Antibody replacements against a Caulobacter plasmid stabilization protein

A tryptophan on a helix is the landmark of this site on the Caulobacter plasmid stabilization protein, with arginine-bearing loops nearby. The binder is an antibody Fv. Every structure and binding effect here is computed, and nothing has been measured.

Target sequence: MRRIRFSRRAKLDLIGIGDWIAKDRPCAARRFVEALVERTAGLSDNPELGPARPIYGAGIRGLSFPPYIILYRFSDLDVFIERVIHGARLPKNIR

Starting Fv: VH: QVQLQESGPGLVAPSQSLSITCTVSGFSLTSSDINWVRQPPGKGLEWLGMIWSDGDTDYNSALKSRLSISKDNSKSQVFLKMNSLHTDDTARYYCARDDFGSAGYWGQGTTLTVSS VL: DIVLTQSPASLSASVGETVTITCRASGNIEGFFAWYQQKQGKSPQLLVYSASNLYDGVPSRFSGSGSGTQYSLKINSLQPEDFGSYYCQHNLYIPRTFGGGTKLEIK

Modelled complex:
Amino acid sequence: MRRIRFSRRAKLDLIGIGDWIAKDRPCAARRFVEALVERTAGLSDNPELGPARPIYGAGIRGLSFPPYIILYRFSDLDVFIERVIHGARLPKNIR
Amino acid sequence: QVQLQESGPGLVAPSQSLSITCTVSGFSLTSSDINWVRQPPGKGLEWLGMIWSDGDTDYNSALKSRLSISKDNSKSQVFLKMNSLHTDDTARYYCARDDFGSAGYWGQGTTLTVSS
Amino acid sequence: DIVLTQSPASLSASVGETVTITCRASGNIEGFFAWYQQKQGKSPQLLVYSASNLYDGVPSRFSGSGSGTQYSLKINSLQPEDFGSYYCQHNLYIPRTFGGGTKLEIK
């Protein structure tokens, strides 16, 4: 089983998503972020669950959690969550 | 309390330009993503484009050469401009705010008639 | 562009019936999918976002399902207020596109 690790940028992405939702729905914001993190737990056993997303970089995979995509890569020991981005925006939002 | 309201010219001649204003209240344009959608009489919905909270835009590729979306955050206004109007552009025009990536709040719409 | 093929184009049903409206996408849209209701003379209203999540205030008799290219809206025990037009939409790619609509009429 691989360990799930979040990059600093991914942690900031999650804070921003939570803040965005909390402006209208403070209670739902926490539940949404918790559900997103729970979605990543499946990558520990199945790191290829998200399809390859080469537009975001070599070795990058993306797991959908609408309206967001969870961008990650993995090794034999770890799944590394790189970013959580809004899926409908053009790739330059990654830049 | 979230409200969007469209206003526009109502009637425009072919080949002229359209400007429709969406005035919003109850939220900030710096923290919201706004879509434009139109509906010809008796027909379905067509997505025109959007402006993101940071001011970036995306357009329907079929209309991109004729469309421009902009906003004034301080006036709580979003603008739709369309050039080279045809009678086929006759429709009800809506602005709508995203919620969870889908249009959760809609204005009442404003009707544009393109006729000579 | 992703084409959404919505069916049926029109549907007649009685109050109390259960109906299902379907939407097929020309490519995988990964659950980035919504359903809207539009009553005559009114603005569209969001019913379902992210394929299966009910929007605020939407009755539990509505449910969305599907993944990949196949999506459905189910309305259990139709009420008089449920008659109108229904539109599917994807929101993964630019442009966002709507289905052609389904007019749900009282039998």

HC and LC mark the antibody's heavy and light chains, each numbered sequentially. The parent is the best design so far.

Round 1. The replacements are HC serine 31 to leucine, HC tyrosine 105 to phenylalanine and LC leucine 92 to proline. The old residues respectively rest against target Lys23, graze Arg25 and pack against Gly87. Predicted binding is far worse than the parent's. No reliable pose emerges, so although proline may distort the LC loop, the blame cannot be assigned.

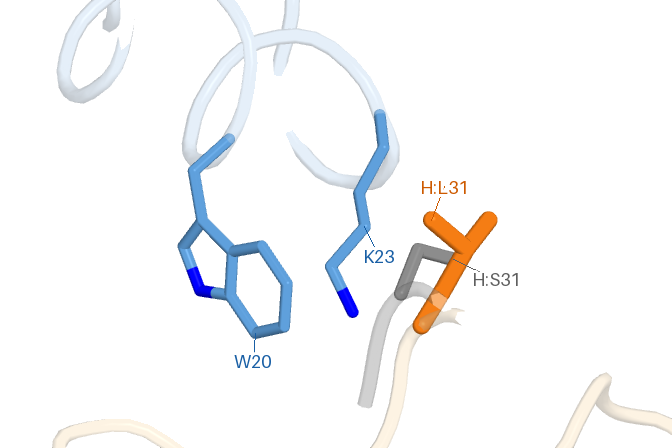
HC serine 31 to leucine near target Trp20 and Lys23, with the old side chain gray, the new one orange and target residues blue. Here and below, any dashes link polar atoms that lie close in one sampled model; the text counts only contacts that most of the models share.

Round 2. HC aspartate 58 to asparagine changes a residue that brushes target Leu90. This seems to hurt predicted binding, and the parent stays. Asparagine makes no lasting contact. Losing a negative charge near a basic loop may matter, but the contacts say little.

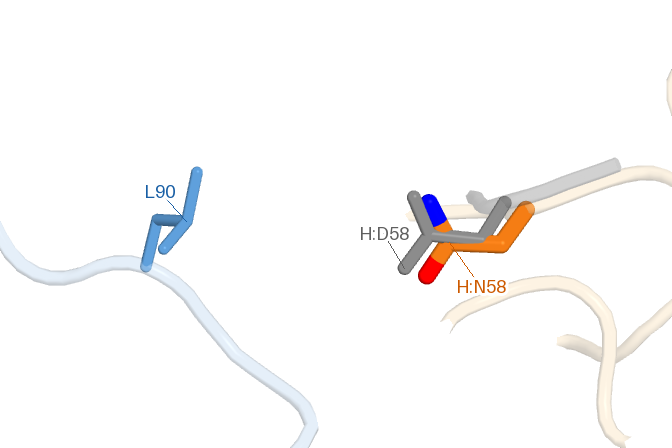
HC aspartate 58 to asparagine beside target Leu90.

Round 3. Here we have HC serine 53 to tyrosine, LC glutamate 30 to arginine and LC leucine 92 to asparagine. The serine lies against target Trp20, the glutamate pairs with Arg53 and hydrogen-bonds to Ser64, and the leucine meets Gly87. What follows is a large predicted impairment. The complex cannot be modelled convincingly. Arginine facing arginine is one plausible cause.

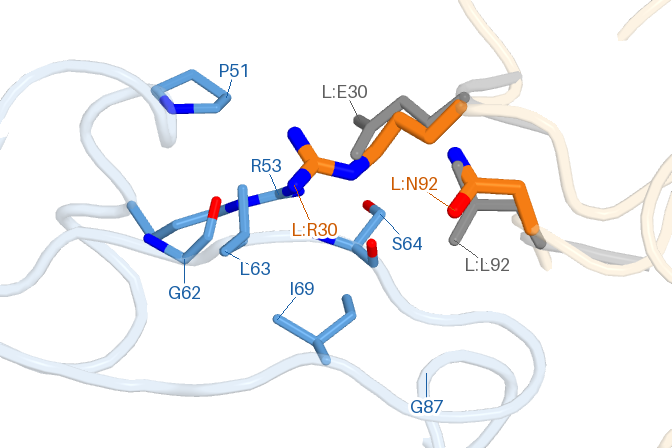
LC glutamate 30 to arginine and leucine 92 to asparagine, laid onto the parent's pose near target Arg53, Ser64 and Gly87.

Round 4. This combines HC aspartate 56 to serine, HC glycine 101 to alanine and LC tyrosine 55 to histidine. The aspartate forms salt bridges with target Arg89 and Lys92, the glycine skims Pro67 and His86, and the tyrosine skims Arg25. Binding is expected to be much weaker than the parent's. With no dependable pose, both the lost charge and crowding at the glycine are suspects.

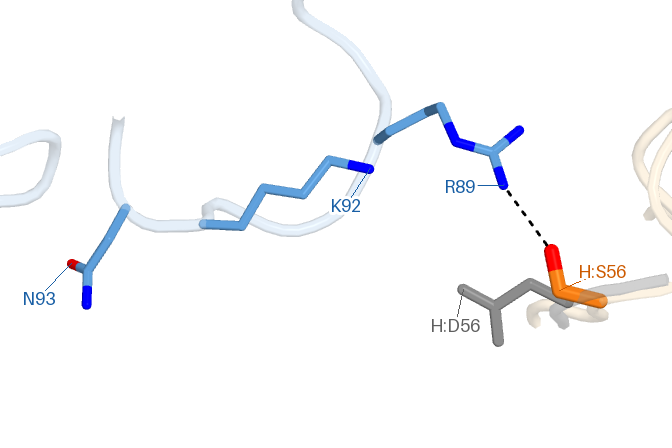
HC aspartate 56 to serine near target Arg89, Lys92 and Asn93.

Round 5. Next come HC threonine 57 to glutamate, HC aspartate 58 to glutamine and LC arginine 96 to phenylalanine. The threonine has no stable contact, the aspartate brushes target Leu90, and the arginine brushes His86 and Ala88. The set seems to help predicted binding and becomes the parent. HC Gln58 hydrogen-bonds to the target's Ala88 backbone, perhaps reaching where asparagine cannot, and LC Phe96 packs against Ala88. HC Glu57 stays out of contact, though its charge may suit this basic surface. HC Asp56 gains a hydrogen bond to target Asn93, while LC Phe32 stops packing on Gly87. The credit cannot be divided.

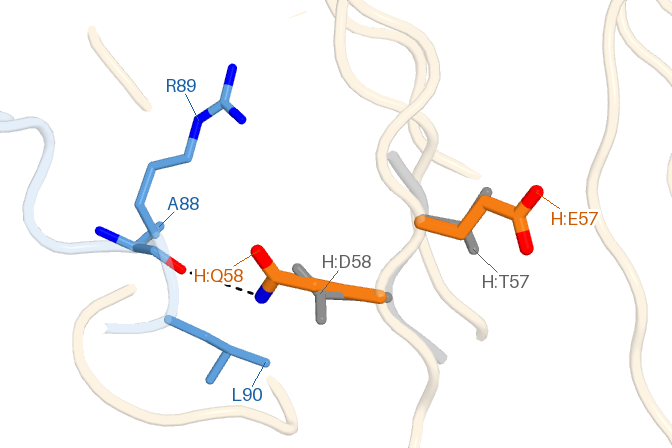
HC aspartate 58 to glutamine and threonine 57 to glutamate near target Ala88, Arg89 and Leu90.

Round 6. The binder is changed by HC serine 31 to alanine, against target Lys23, and LC aspartate 56 to serine, at a salt bridge with target Arg25. The predicted result is impairment. Alanine keeps its contact while the new serine has none that persists, making the lost bridge the likelier cause.

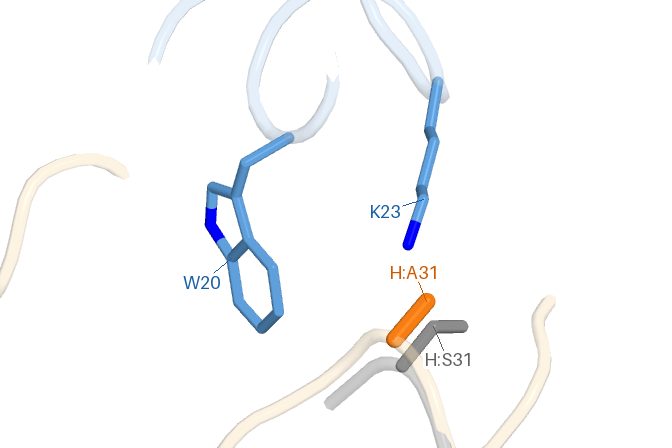
HC serine 31 to alanine near target Trp20 and Lys23.

Round 7. HC serine 32 to threonine and LC tyrosine 55 to phenylalanine alter residues that lightly touch target Trp20 and Arg25, respectively. Computed binding is worse than the parent's. Both light contacts survive, leaving the decline unexplained.

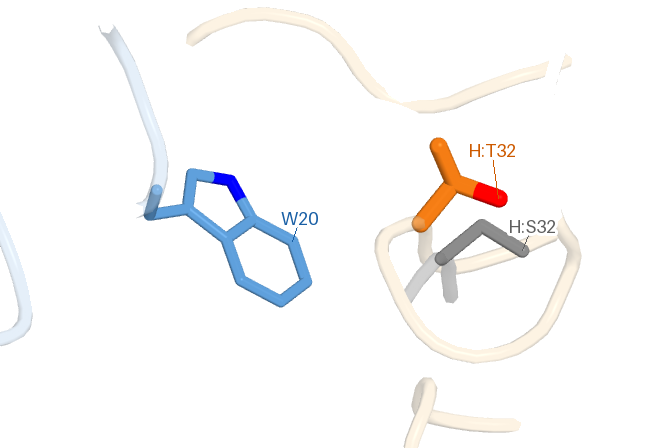
HC serine 32 to threonine beside target Trp20.

Round 8. HC phenylalanine 100 to leucine comes with LC leucine 92 to methionine. The ring nestles against target Ile21, Arg25 and Phe32, and the old leucine grazes Ile69 and Gly87. The pair seems not to matter for predicted binding, so the parent stays. HC Leu100 only brushes target Arg25 and Pro67, and LC Met92 brushes Arg53, Gly87 and Ala88. The ring may be dispensable, unless the changes offset each other.

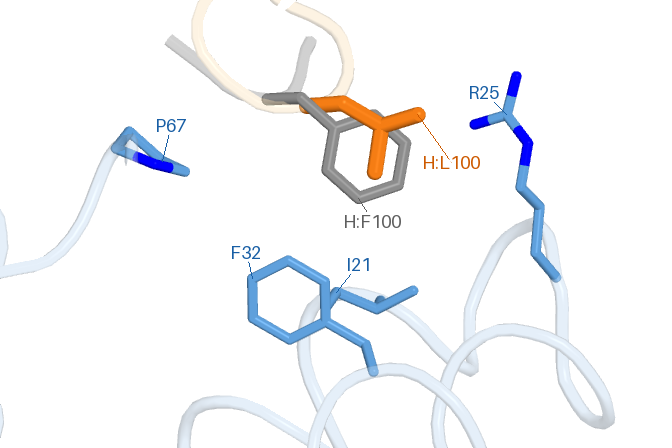
HC phenylalanine 100 to leucine among target Ile21, Arg25, Phe32 and Pro67.

Round 9. HC phenylalanine 100 to methionine, alone, changes that same contact with target Ile21, Arg25 and Phe32. No net effect is predicted, and it is not adopted. Methionine still packs against Ile21 and Phe32, suggesting that a flexible nonpolar chain serves this patch about as well as a ring.

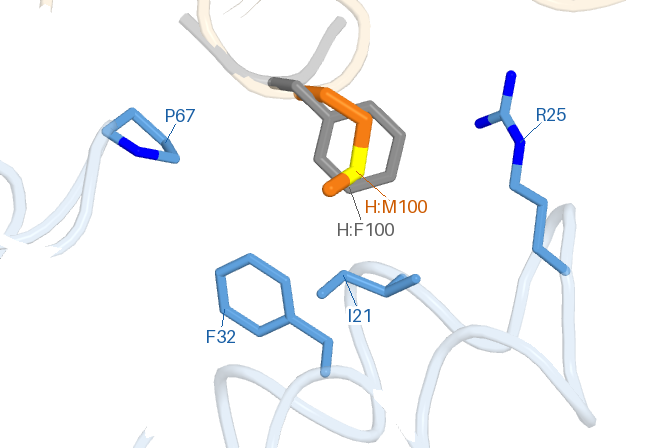
HC phenylalanine 100 to methionine among target Ile21, Arg25, Phe32 and Pro67.

Round 10. The replacements are HC glycine 101 to glutamine, LC serine 50 to phenylalanine and LC asparagine 91 to isoleucine. The glycine skims target Pro67 and His86, the serine hydrogen-bonds to the Pro66 backbone, and the asparagine grazes Ala88. Modelled binding falls far below the parent's. No trustworthy pose is found, possibly because the added bulk crowds the target's prolines.

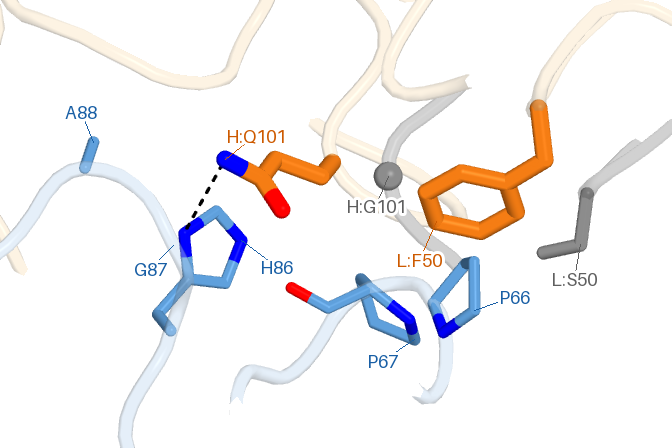
HC glycine 101 to glutamine and LC serine 50 to phenylalanine near target Pro66, Pro67 and His86.

Round 11. This round has HC serine 32 to isoleucine, LC phenylalanine 32 to valine and LC serine 50 to tyrosine. The HC serine grazes target Trp20, the ring covers Ser64, Pro66, Pro67 and Ile69, and the LC serine bonds to the Pro66 backbone. Together they seem to hurt predicted binding. The pose shifts: HC Ile32 meets target Gly16, LC Val32 keeps only the prolines, and LC Tyr50 retains the backbone bond while packing against target Phe32 and Pro67. HC Phe100 and LC Glu30 gain contacts too, but these apparently fail to repay lost HC packing on target Lys23, Trp20 and Ala88.

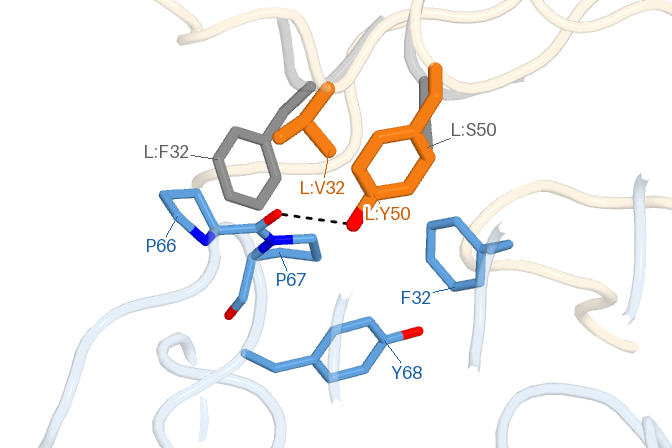
LC phenylalanine 32 to valine and serine 50 to tyrosine near target Phe32, Pro66 and Pro67, with the parent laid onto the new pose.

Round 12. LC serine 50 to asparagine changes the partner of the target's Pro66 backbone, and LC leucine 92 to proline changes a light contact with Ile69 and Gly87. A severe impairment is predicted. As in round 1, this proline accompanies an unresolved pose, which casts suspicion on it without clearing the asparagine.

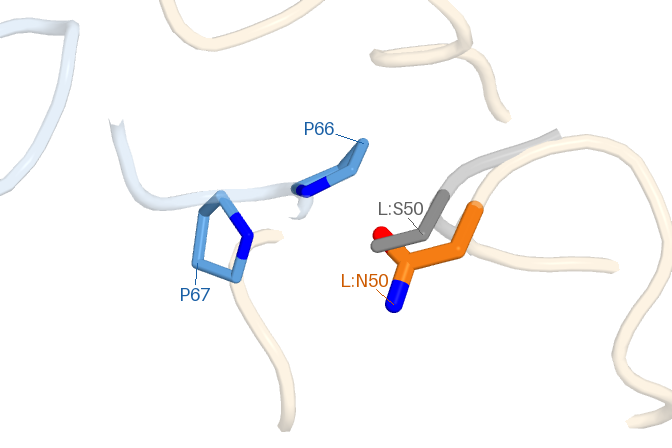
LC serine 50 to asparagine near target Pro66 and Pro67.

Round 13. HC tryptophan 52 to glutamate replaces a ring lying against target His86, Ala88 and Arg89. Predicted binding is far worse than the parent's, with no credible pose. This single replacement suggests that the loop needs a broad packing surface here, for which a charge complementary to Arg89 is no substitute.

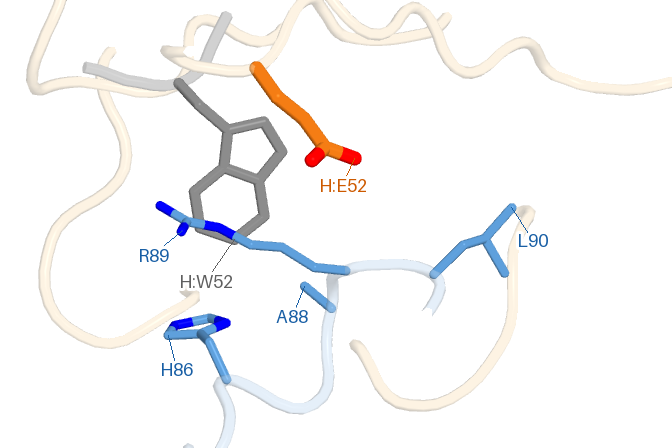
HC tryptophan 52 to glutamate near target His86, Ala88 and Arg89.

Round 14. Now we have HC aspartate 56 to histidine, HC glycine 101 to tyrosine and LC phenylalanine 32 to isoleucine. The aspartate engages target Arg89 and Asn93, the glycine skims Pro67 and His86, and the ring spans Ser64, Pro66, Pro67 and Ile69. The combination seems to hurt predicted binding badly. The pose is uncertain, and lost charge, crowding or reduced packing could each be responsible.

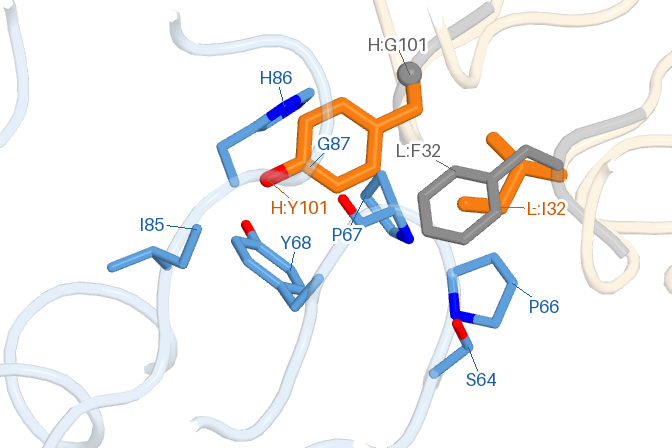
HC glycine 101 to tyrosine and LC phenylalanine 32 to isoleucine, laid onto the parent's pose near target Pro66, Pro67 and His86.

Round 15. HC phenylalanine 100 to methionine, at target Ile21, Arg25 and Phe32, is paired with LC glycine 31 to aspartate, which grazes target Pro66. What follows is predicted enhancement, and both carry forward. Methionine packs against Ile21 and Phe32, the aspartate still only grazes Pro66, and LC Ser50 loses its backbone bond. Since methionine alone is neutral on the same parent, the aspartate probably makes the difference. Contacts do not explain it, though general attraction to a basic surface might.

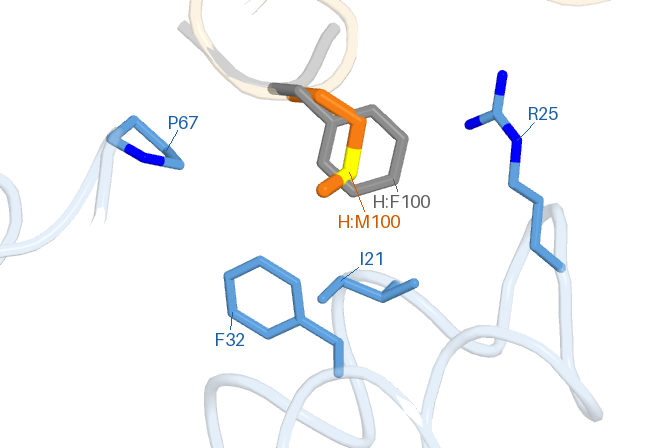
HC phenylalanine 100 to methionine with target Ile21, Arg25, Phe32 and Pro67.

Round 16. LC asparagine 91 to tyrosine replaces a residue in faint contact with target Ala88. Predicted binding is better than the parent's, making this the new parent. Tyrosine packs against target Pro67, and HC Met100 picks up Arg25. Aromatic faces sit well on proline rings, which likely explains the gain.

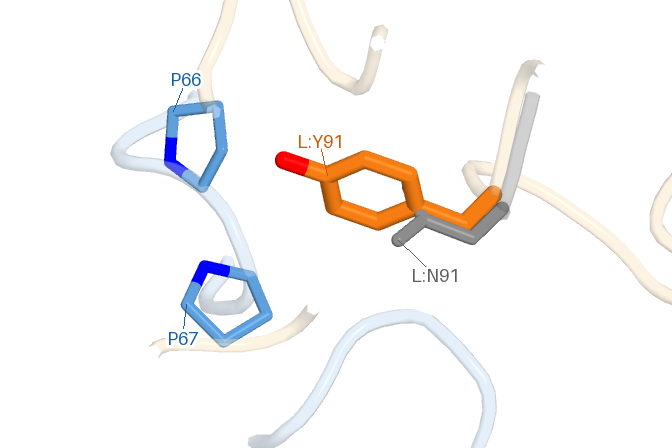
LC asparagine 91 to tyrosine near target Pro66 and Pro67.

Round 17. The replacements are HC serine 31 to tyrosine, HC serine 32 to asparagine and LC phenylalanine 32 to isoleucine. The old residues respectively rest on target Lys23, brush Trp20, and cover Ser64, Pro66 and Pro67. This seems to hurt predicted binding greatly, and no pose is secure. Every variant lacking the LC Phe32 ring fares worse, though none isolates it.

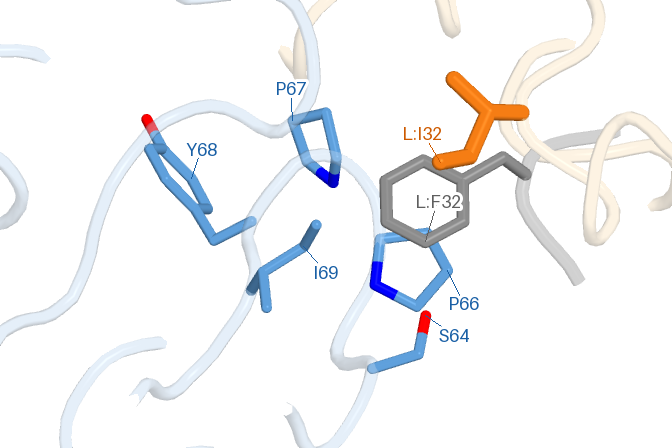
LC phenylalanine 32 to isoleucine near target Ser64, Pro66 and Pro67.

The best design comes from round 16, carrying HC Glu57, Gln58 and Met100 with LC Asp31, Tyr91 and Phe96. It is predicted to bind far better than the start, with a confidently modelled interface.

Final Fv: VH: QVQLQESGPGLVAPSQSLSITCTVSGFSLTSSDINWVRQPPGKGLEWLGMIWSDGDEQYNSALKSRLSISKDNSKSQVFLKMNSLHTDDTARYYCARDDMGSAGYWGQGTTLTVSS VL: DIVLTQSPASLSASVGETVTITCRASGNIEDFFAWYQQKQGKSPQLLVYSASNLYDGVPSRFSGSGSGTQYSLKINSLQPEDFGSYYCQHYLYIPFTFGGGTKLEIK

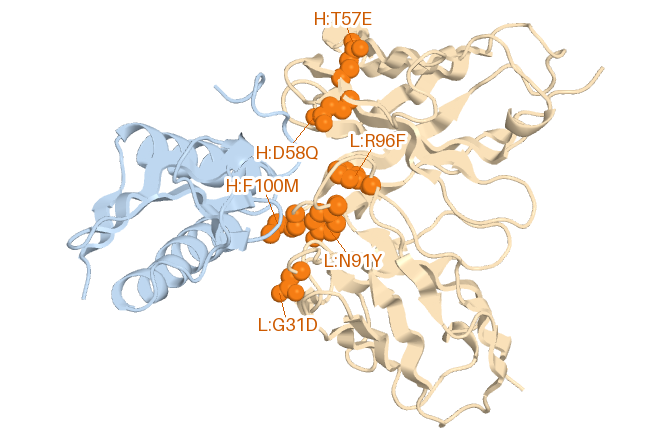
The final complex, with the target pale blue, the binder pale orange and side chains differing from the start as orange spheres.

So what does this target want? The predictions favor aromatic packing on its loops: HC Trp52 against His86, Ala88 and Arg89, LC Phe32 and Tyr91 at the prolines, and LC Phe96 on Ala88, whose backbone also bonds to HC Gln58. The evidence is cleanest for HC Trp52 and LC Tyr91. They also favor acids facing the target's arginines: HC Asp54 and Asp56 for Arg89, HC Asp99 and LC Asp56 for Arg25, and LC Glu30 for Arg53. HC Arg97 answers target Asp24, and HC position 100 accepts several nonpolar side chains.

The predictions disfavor swapping HC Trp52 for an acid or placing asparagine at HC 58. More tentatively, because these changes come in groups, they argue against removing the salt-bridging acids, enlarging HC Gly101 or the serines near target Trp20 and Lys23, shrinking LC Phe32, and putting proline at LC 92.